# Tuning a nanobody against the heme-binding domain of HERC2

The target is the cytochrome b5 heme-binding domain of mouse HERC2, an E3 ubiquitin-protein ligase.

Target sequence: VTLIRKADLENHNKDGGFWTVIDGKVYGIKDFQTQSLTGNSILAQFAGEDPVVALEAALQFEDTQESMHAFCVGQYL

The binder is a nanobody, a single antibody domain whose framework carries the loops CDR1, CDR2 and CDR3.

Starting binder sequence: QVQLVESGGGLVQAGGSLRLSCAASGSTLSNYNMGWYRQAPGKQRDFLAVILVDGATAYADSVKGRFTISRDNAKNTAYLQMNSLKVEDTAVYYCAARRRGSLSNKYWGQGTQVTVSS

Folding the sequences together gives this model.
């Protein structure tokens, strides 16, 4: 598993990336989408907002959690 | 641990209004995103609305413009105002809380029945 330190996270985000930490894991969420119409409808209501805000809204829909596995980039130290 | 109890359900005529409450205990809701859902017999649970810690909201298309989610952190309670109710809104309504920044901390209420008669 890839181990990610604070500096790695910060450097990636300076370069226009959108990495965020949830429950000790790092997720790349720049273009996050779900496999469900409901989850994507929620994400669309936050278009133009911070991607973390949109993700927090979509996490209320259970199918979004299964979609998160594909966007995990490593463990946060 | 967060425990959630819904109230405010009941029988209402089509076109009417109800306000549901979701009272929390065990922890404050101030760090929780809150959602409302419903489930009709034989159907999957449907998402209705979410309100984030910062107050931002989103709605399912089927209820947008008729339902309003809100929260009162001082009373440790979330609400769903339901207007222009239809027979199709008949269901058990549930609230849920998820700690901001977590995939695993989702808590559910036991549900309250809403029945809309024509």
């Amino acid at each position: 598993v890839t181990l990610i330190r604070k500096a790695d996270l910060e450097n990636h985000n300076k370069d226009g990336g959108f990495w965020t930490v949830i429950d000790g894991k790092v997720y790349g969420i720049k273009d996050f989408q779900t496999q469900s119409l409901t989850g994507n409808s929620i994400l669309a209501q936050f278009a133009g907002e911070d991607p973390v805000v949109a993700l927090e809204a979509a996490l209320q829909f259970e199918d979004t959690q299964e979609s998160m596995h594909a966007f995990c980039v490593g463990q946060y130290l | 641990q967060v425990q959630l109890v819904e109230s405010g359900g009941g029988l209402v005529q089509a076109g009417g209004s109800l306000r549901l409450s979701c009272a929390a205990s065990g922890s404050t809701l101030s760090n929780y995103n809150m959602g409302w859902y419903r489930q009709a017999p034989g159907k999957q649970r449907d998402f209705l609305a979410v309100i984030l810690v910062d107050g931002a909201t989103a709605y399912a298309d089927s209820v947008k413009g008729r339902f309003t989610i809100s929260r009162d952190n001082a009373k440790n309670t979330a609400y769903l105002q339901m207007n222009s109710l239809k027979v199709e809104d008949t269901a058990v309504y549930y609230c849920a809380a998820r700690r901001r920044g977590s995939l695993s901390n989702k808590y559910w209420g036991q549900g309250t029945q809403v029945t809309v008669s024509s």

Residues are numbered sequentially along each chain, not by an antibody scheme. The site on the target combines helical residues (including I42, Q45, F46, E56, A57 and M68), strand residues (V21, I22 and Y27) and loop residues (including D23, L59, Q60 and Q65).

All structures and outcomes here are computed, not measured, with each effect judged by comparing predicted interfaces. Each variant is built on the best design so far. Swapped residues always belong to the binder, and their contact partners to the target.

## G101→Y

G101 in CDR3 has no side chain and hydrogen-bonds to the target's E56 through the backbone. What happens when it acquires an aromatic ring?

The modelled interface is essentially unchanged, and the swap is not kept. Tyrosine retains the backbone bond and rests against E56. There seems to be room for the ring, but little to gain from laying it beside a charged side chain.

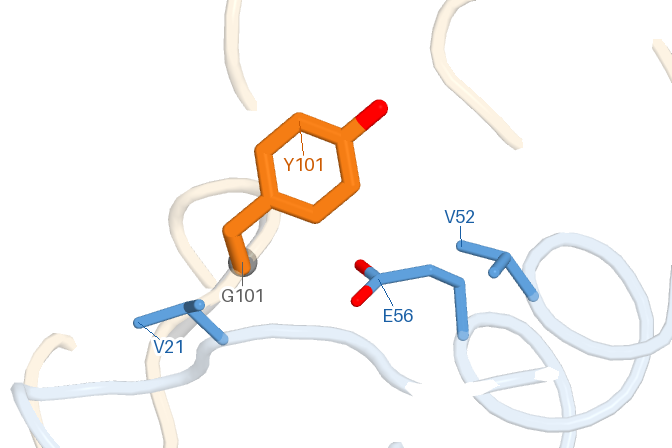
G101→Y near the target's V21, V52 and E56, with the old residue gray, the new one orange and the target's residues blue. In every panel, a dashed line is a polar contact in that particular model; a bond that most other predictions lack is treated as absent in the text.

## T57→V/S102→P

T57 in CDR2 only grazes the target's Q45 and F46, while S102 in CDR3 hydrogen-bonds to D23. How does the binder fare without these hydroxyl groups?

The modelled interface deteriorates sharply, and the variant is dropped. The binder has no reliable placement, so new contacts cannot be read. Proline cannot donate serine's hydrogen bond and restricts the backbone, which may disturb CDR3, though valine could share the blame.

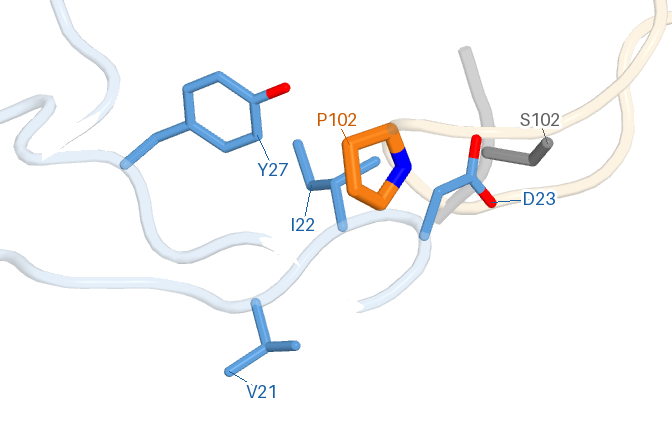
S102→P, with the variant laid onto the earlier design's pose, near the target's V21, I22, D23 and Y27.

## A58→V/K106→M

A58 in CDR2 lies against the target's Q45 and F46, and K106 in CDR3 hydrogen-bonds to the backbone of Q60. What does more hydrophobic character do here?

The pair is expected to reduce affinity and is set aside. The prediction settles on no trustworthy pose. Methionine lacks lysine's hydrogen-bonding amine, and branched valine may crowd a space that suits alanine. Either could matter.

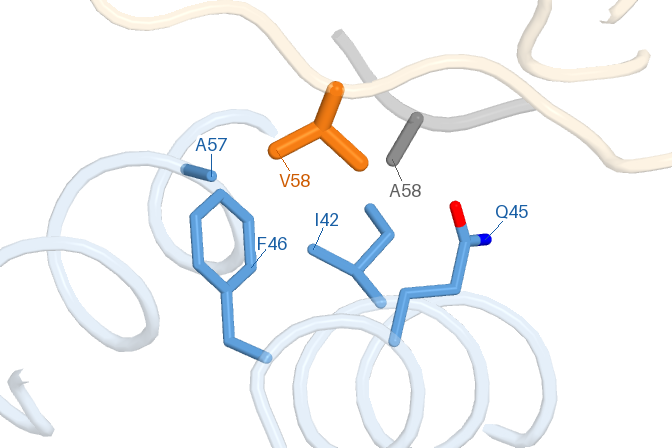
A58→V beside the target's I42, Q45, F46 and A57.

## L103→F

L103 in CDR3 touches the target's I22 and L59 and makes backbone hydrogen bonds with D23 and Q65. How does a ring compare with its branched chain?

The modelled interface improves, making this the best design so far. Phenylalanine keeps I22, L59 and the bond to D23, and also presses against D23, Y27, Q65 and M68. The backbone bond to Q65 goes, as does one between the binder's N33 and the target's Q60, while the binder's G101 gains one with D23. The broad ring probably covers this largely hydrophobic patch more fully.

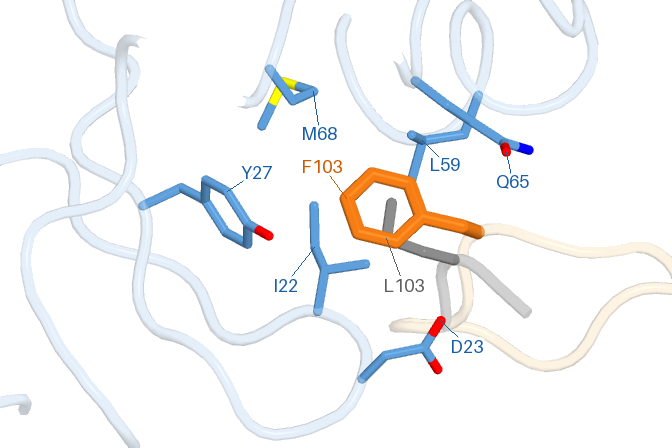
L103→F among the target's I22, D23, Y27, L59, Q65 and M68.

## A56→P/N105→E

A56 in CDR2 touches the target's F46, and N105 in CDR3 hydrogen-bonds to Q60. What follows from a rigid residue at one position and an acid at the other?

Predicted affinity falls, so neither swap stays. Proline keeps F46 and reaches the target's V53, but glutamate finds no lasting partner. The lost bond may be responsible, as may negative charge near an already acidic surface, although a cost from proline cannot be excluded.

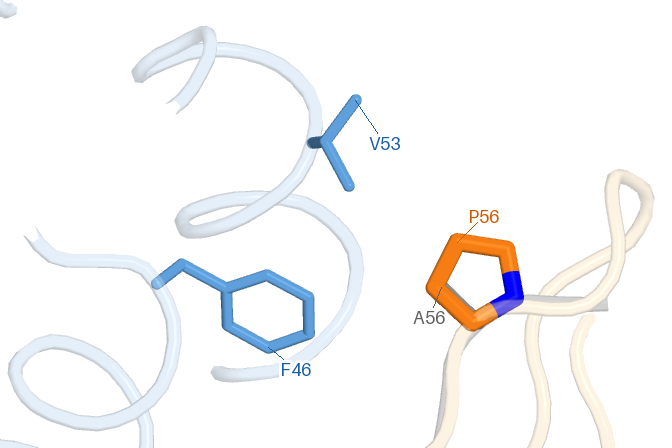
A56→P beside the target's F46 and V53.

## L52→S

L52 in CDR2 rests on the target's helix at E56 and A57. What is the effect of a small polar residue in its place?

The modelled interface deteriorates, and leucine stays. Serine makes no consistent contact, though the binder's N33 now leans on E56. Leucine probably supplies a nonpolar cover for the helix that serine is too short to provide.

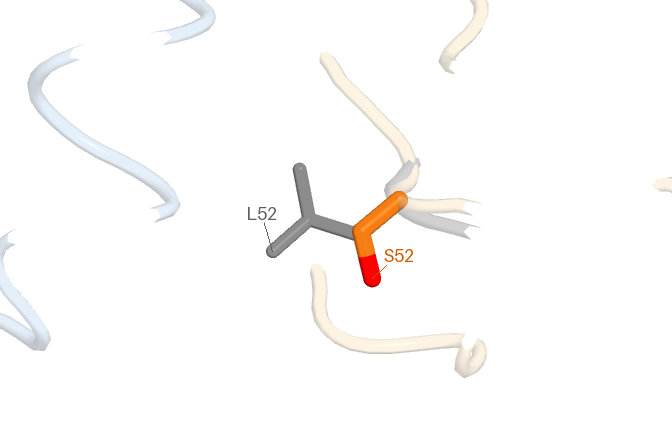
L52→S, with the old binder laid onto the new pose and no target residue close enough to be drawn.

## A58→H/R98→S

A58 touches the target's F46. R98 in CDR3 forms a salt bridge with E56, hydrogen-bonds to that residue's backbone and to Q60, and lies against L59 and Q60. What if the small residue grows and the long one shrinks?

A large loss of affinity is predicted, and the variant is discarded. No dependable pose emerges. Serine has neither arginine's reach nor its charge, and histidine may be too bulky beside F46, but their effects cannot be separated.

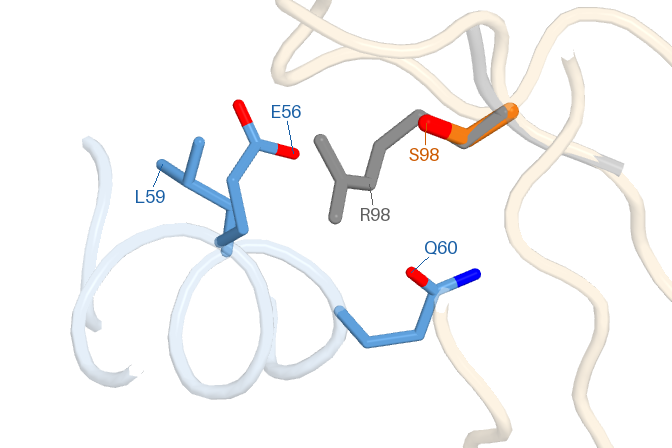
R98→S, with the variant laid onto the earlier design's pose, near the target's E56, L59 and Q60.

## A56→F/N105→Y

A56 sits against the target's F46, and N105 bonds to Q60. How do aromatic rings fare at these positions?

The modelled interface deteriorates badly, so both swaps are left behind. The binder's position is too uncertain to assign contacts. One or both rings may be too large for the available space, and tyrosine may be unable to reproduce asparagine's bond.

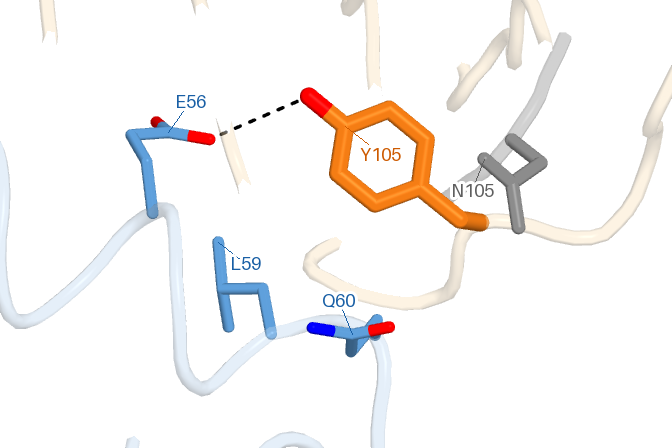
N105→Y near the target's E56, L59 and Q60.

## R98→N/G101→M

R98 engages the target's E56, L59 and Q60, while G101 makes backbone bonds with D23 and E56. What comes of shortening the first and giving the second a flexible, nonpolar side chain?

This variant is expected to reduce affinity and is not adopted. Methionine touches the target's I22, V52 and E56, but the backbone bonds disappear, and asparagine merely brushes Q60. The new packing apparently fails to repay the polar contacts lost at both positions.

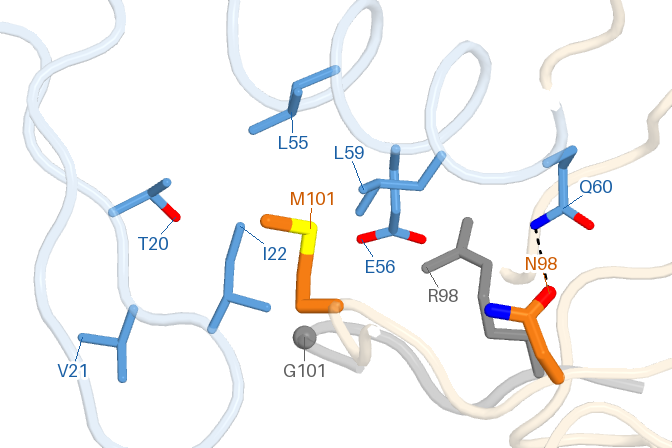
R98→N/G101→M near the target's T20, V21, I22, L55, E56, L59 and Q60.

## S102→R

S102 hydrogen-bonds to the target's acidic D23. What does a positive charge do for this pairing?

Expected affinity drops, and serine is retained. Arginine does lie against D23 and form a salt bridge, so the contacts alone do not explain the result. Immobilizing a long side chain and stripping water from the charges may cost more than the bridge returns.

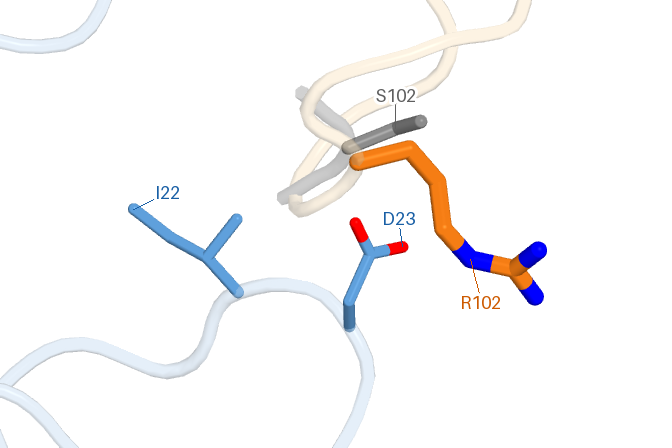
S102→R beside the target's I22 and D23.

## T28→S/M34→Y

In CDR1, T28 has no lasting contact with the target, and M34 only skims Q60. Do swaps at such positions register?

They do: the modelled interface improves, and the pair joins the best design so far. Serine remains out of contact and tyrosine still only skims Q60, so direct contacts offer no explanation. An effect on the shape of CDR1 is possible, but neither swap can be credited alone.

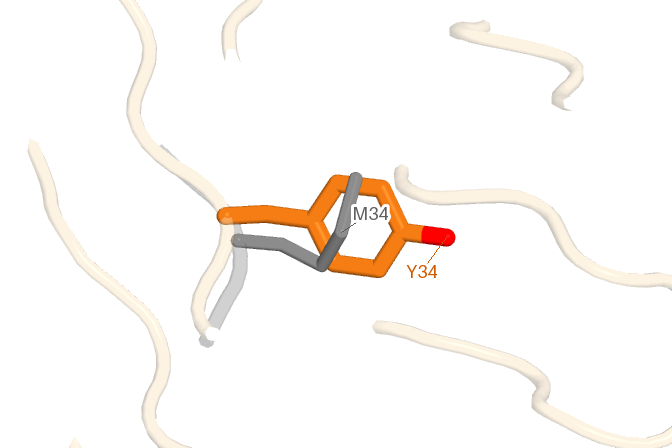
M34→Y, with no target residue close enough to be drawn.

## G35→R/S102→T

G35 in CDR1 lies just within reach of the target's Q60, and S102 bonds to D23. What happens with a long basic side chain at the first and an extra methyl group at the second?

The pair is expected to enhance affinity, and both swaps are carried forward. Arginine hydrogen-bonds to the backbone of the target's A57 and L59, while threonine rests against D23 in place of serine's bond. The binder's N33, F47 and A58 gain packing against E56, T38 and I42, respectively. Its Y37 loses bonds to Q60, and its R45 loses a salt bridge to E62. Arginine's reach to backbone carbonyls is a plausible benefit, though threonine may contribute too.

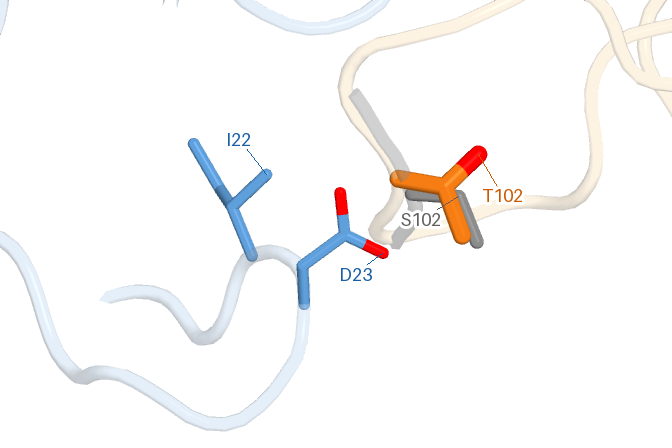
S102→T beside the target's I22 and D23.

## R98→K/F103→V

R98 now hydrogen-bonds to the backbone of the target's L59. F103 contacts I22, D23, Y27, L59, D63, T64, Q65 and M68. What if each keeps its chemical class but becomes smaller?

The modelled interface deteriorates greatly, and the variant is rejected. Lysine trades the L59 bond for a salt bridge with E56. Valine keeps the backbone bond to D23 but lies only against L59, and the binder's R35 loses its bonds to the target's backbone. Uncovering the hydrophobic patch is a likely cause, though lysine's part is unresolved.

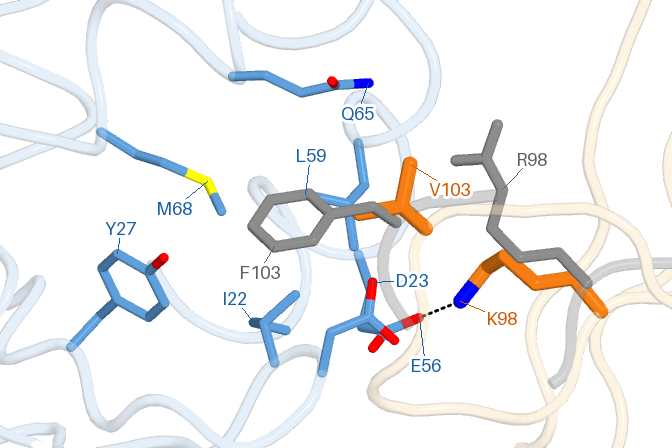
R98→K/F103→V near the target's I22, D23, Y27, E56, L59, Q65 and M68.

## V53→T/F103→L

The binder's V53 in CDR2 makes no regular contact, while F103 spans the target's patch from I22 to M68. How do threonine and leucine perform together?

Predicted affinity falls steeply, so neither is kept. Threonine also stays clear of the target. Leucine retains the D23 backbone bond, but its packing shrinks to I22 and L59, and the binder's N33 and L52 lose contact with E56. The smaller footprint at 103 seems the likelier cause, although this pair cannot establish that.

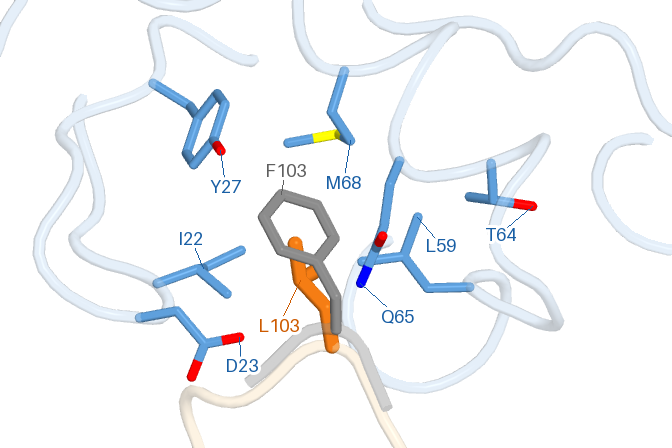
F103→L among the target's I22, D23, Y27, L59, T64, Q65 and M68.

## R35→K/F103→Y

R35 bonds to the backbone of the target's A57 and L59, and F103 sits against Y27 and its neighbours. What do their close chemical relatives achieve?

The modelled interface suffers a large deterioration, and both swaps are dropped. Lysine keeps the L59 bond and touches Q60, but loses A57. Tyrosine hydrogen-bonds to Y27 but gives up D63 and T64, and the binder's R98 shifts from L59 to E56. The hydroxyl may displace the ring, or lysine's amine may bridge the backbone less well than arginine's broader tip.

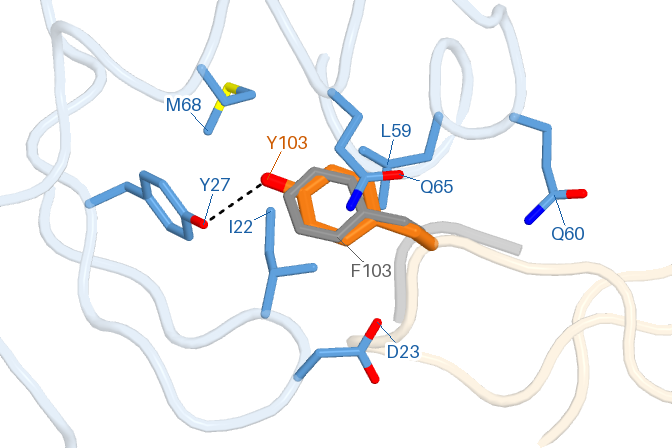
F103→Y among the target's I22, D23, Y27, L59, Q60, Q65 and M68.

## F103→L

F103 covers the target's I22, L59 and M68 and extends to D23, Y27, D63, T64 and Q65. What does leucine do here with no accompanying swap?

It is expected to reduce affinity greatly, so phenylalanine stays. Leucine touches I22, L59, Q65 and M68 and makes backbone bonds with D23 and Q65, but no longer lies against D23, Y27, D63 or T64. The binder's R35 also loses its bond to L59 and turns to Q60. This swap isolates the value of the ring, which probably both fills the patch and steadies nearby contacts.

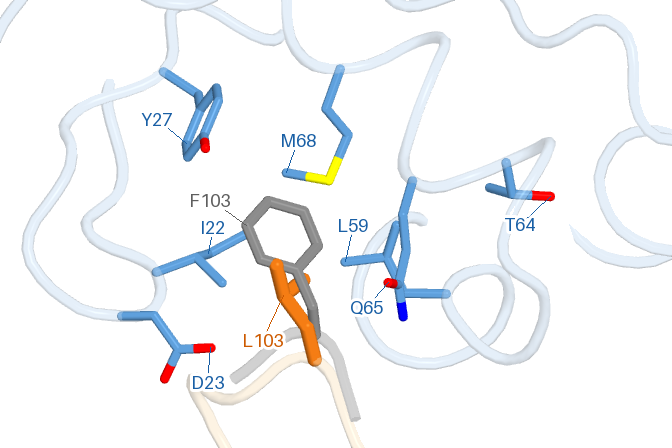
F103→L near the target's I22, D23, Y27, L59, T64, Q65 and M68.

## What this target wants from a binder

The best design overall carries T28→S/M34→Y/G35→R/S102→T/L103→F. Its modelled interface is much improved over the start, and is predicted with moderate confidence.

Final binder sequence: QVQLVESGGGLVQAGGSLRLSCAASGSSLSNYNYRWYRQAPGKQRDFLAVILVDGATAYADSVKGRFTISRDNAKNTAYLQMNSLKVEDTAVYYCAARRRGTFSNKYWGQGTQVTVSS

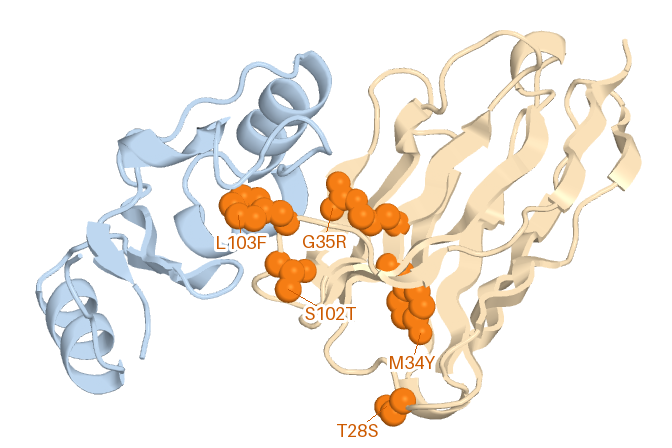
The whole final complex, with the target pale blue, the binder pale orange and the side chains that differ from the start as orange spheres.

The predictions most clearly favor phenylalanine at binder position 103, covering the target's patch around I22, Y27, L59 and M68. They also favor leucine over serine at 52, against the target's E56 and A57. Nonpolar contacts continue with the binder's V50 on A57, its F47 on T38 and I42, and its A56 and A58 on F46.

Around these, the favored design uses the binder's R35 and R98 to reach the target's backbone at A57 and L59, although both arginines were tested only in paired swaps. The binder's N33 and R100 engage the target's E56, and its G101 and compact T102 meet D23. Its S28 and Y34 help as a pair, for reasons the contacts leave open.

The predictions argue against a smaller aliphatic residue at binder position 103, serine at 52 and arginine at 102. With less certainty, they discourage tyrosine at 103, proline at 102, larger residues at 56 and 58, and replacing R35, R98, N105 or K106. They give no automatic reward for an added ring or salt bridge, and appear to favor side chains that fit their patch while leaving neighbouring contacts intact.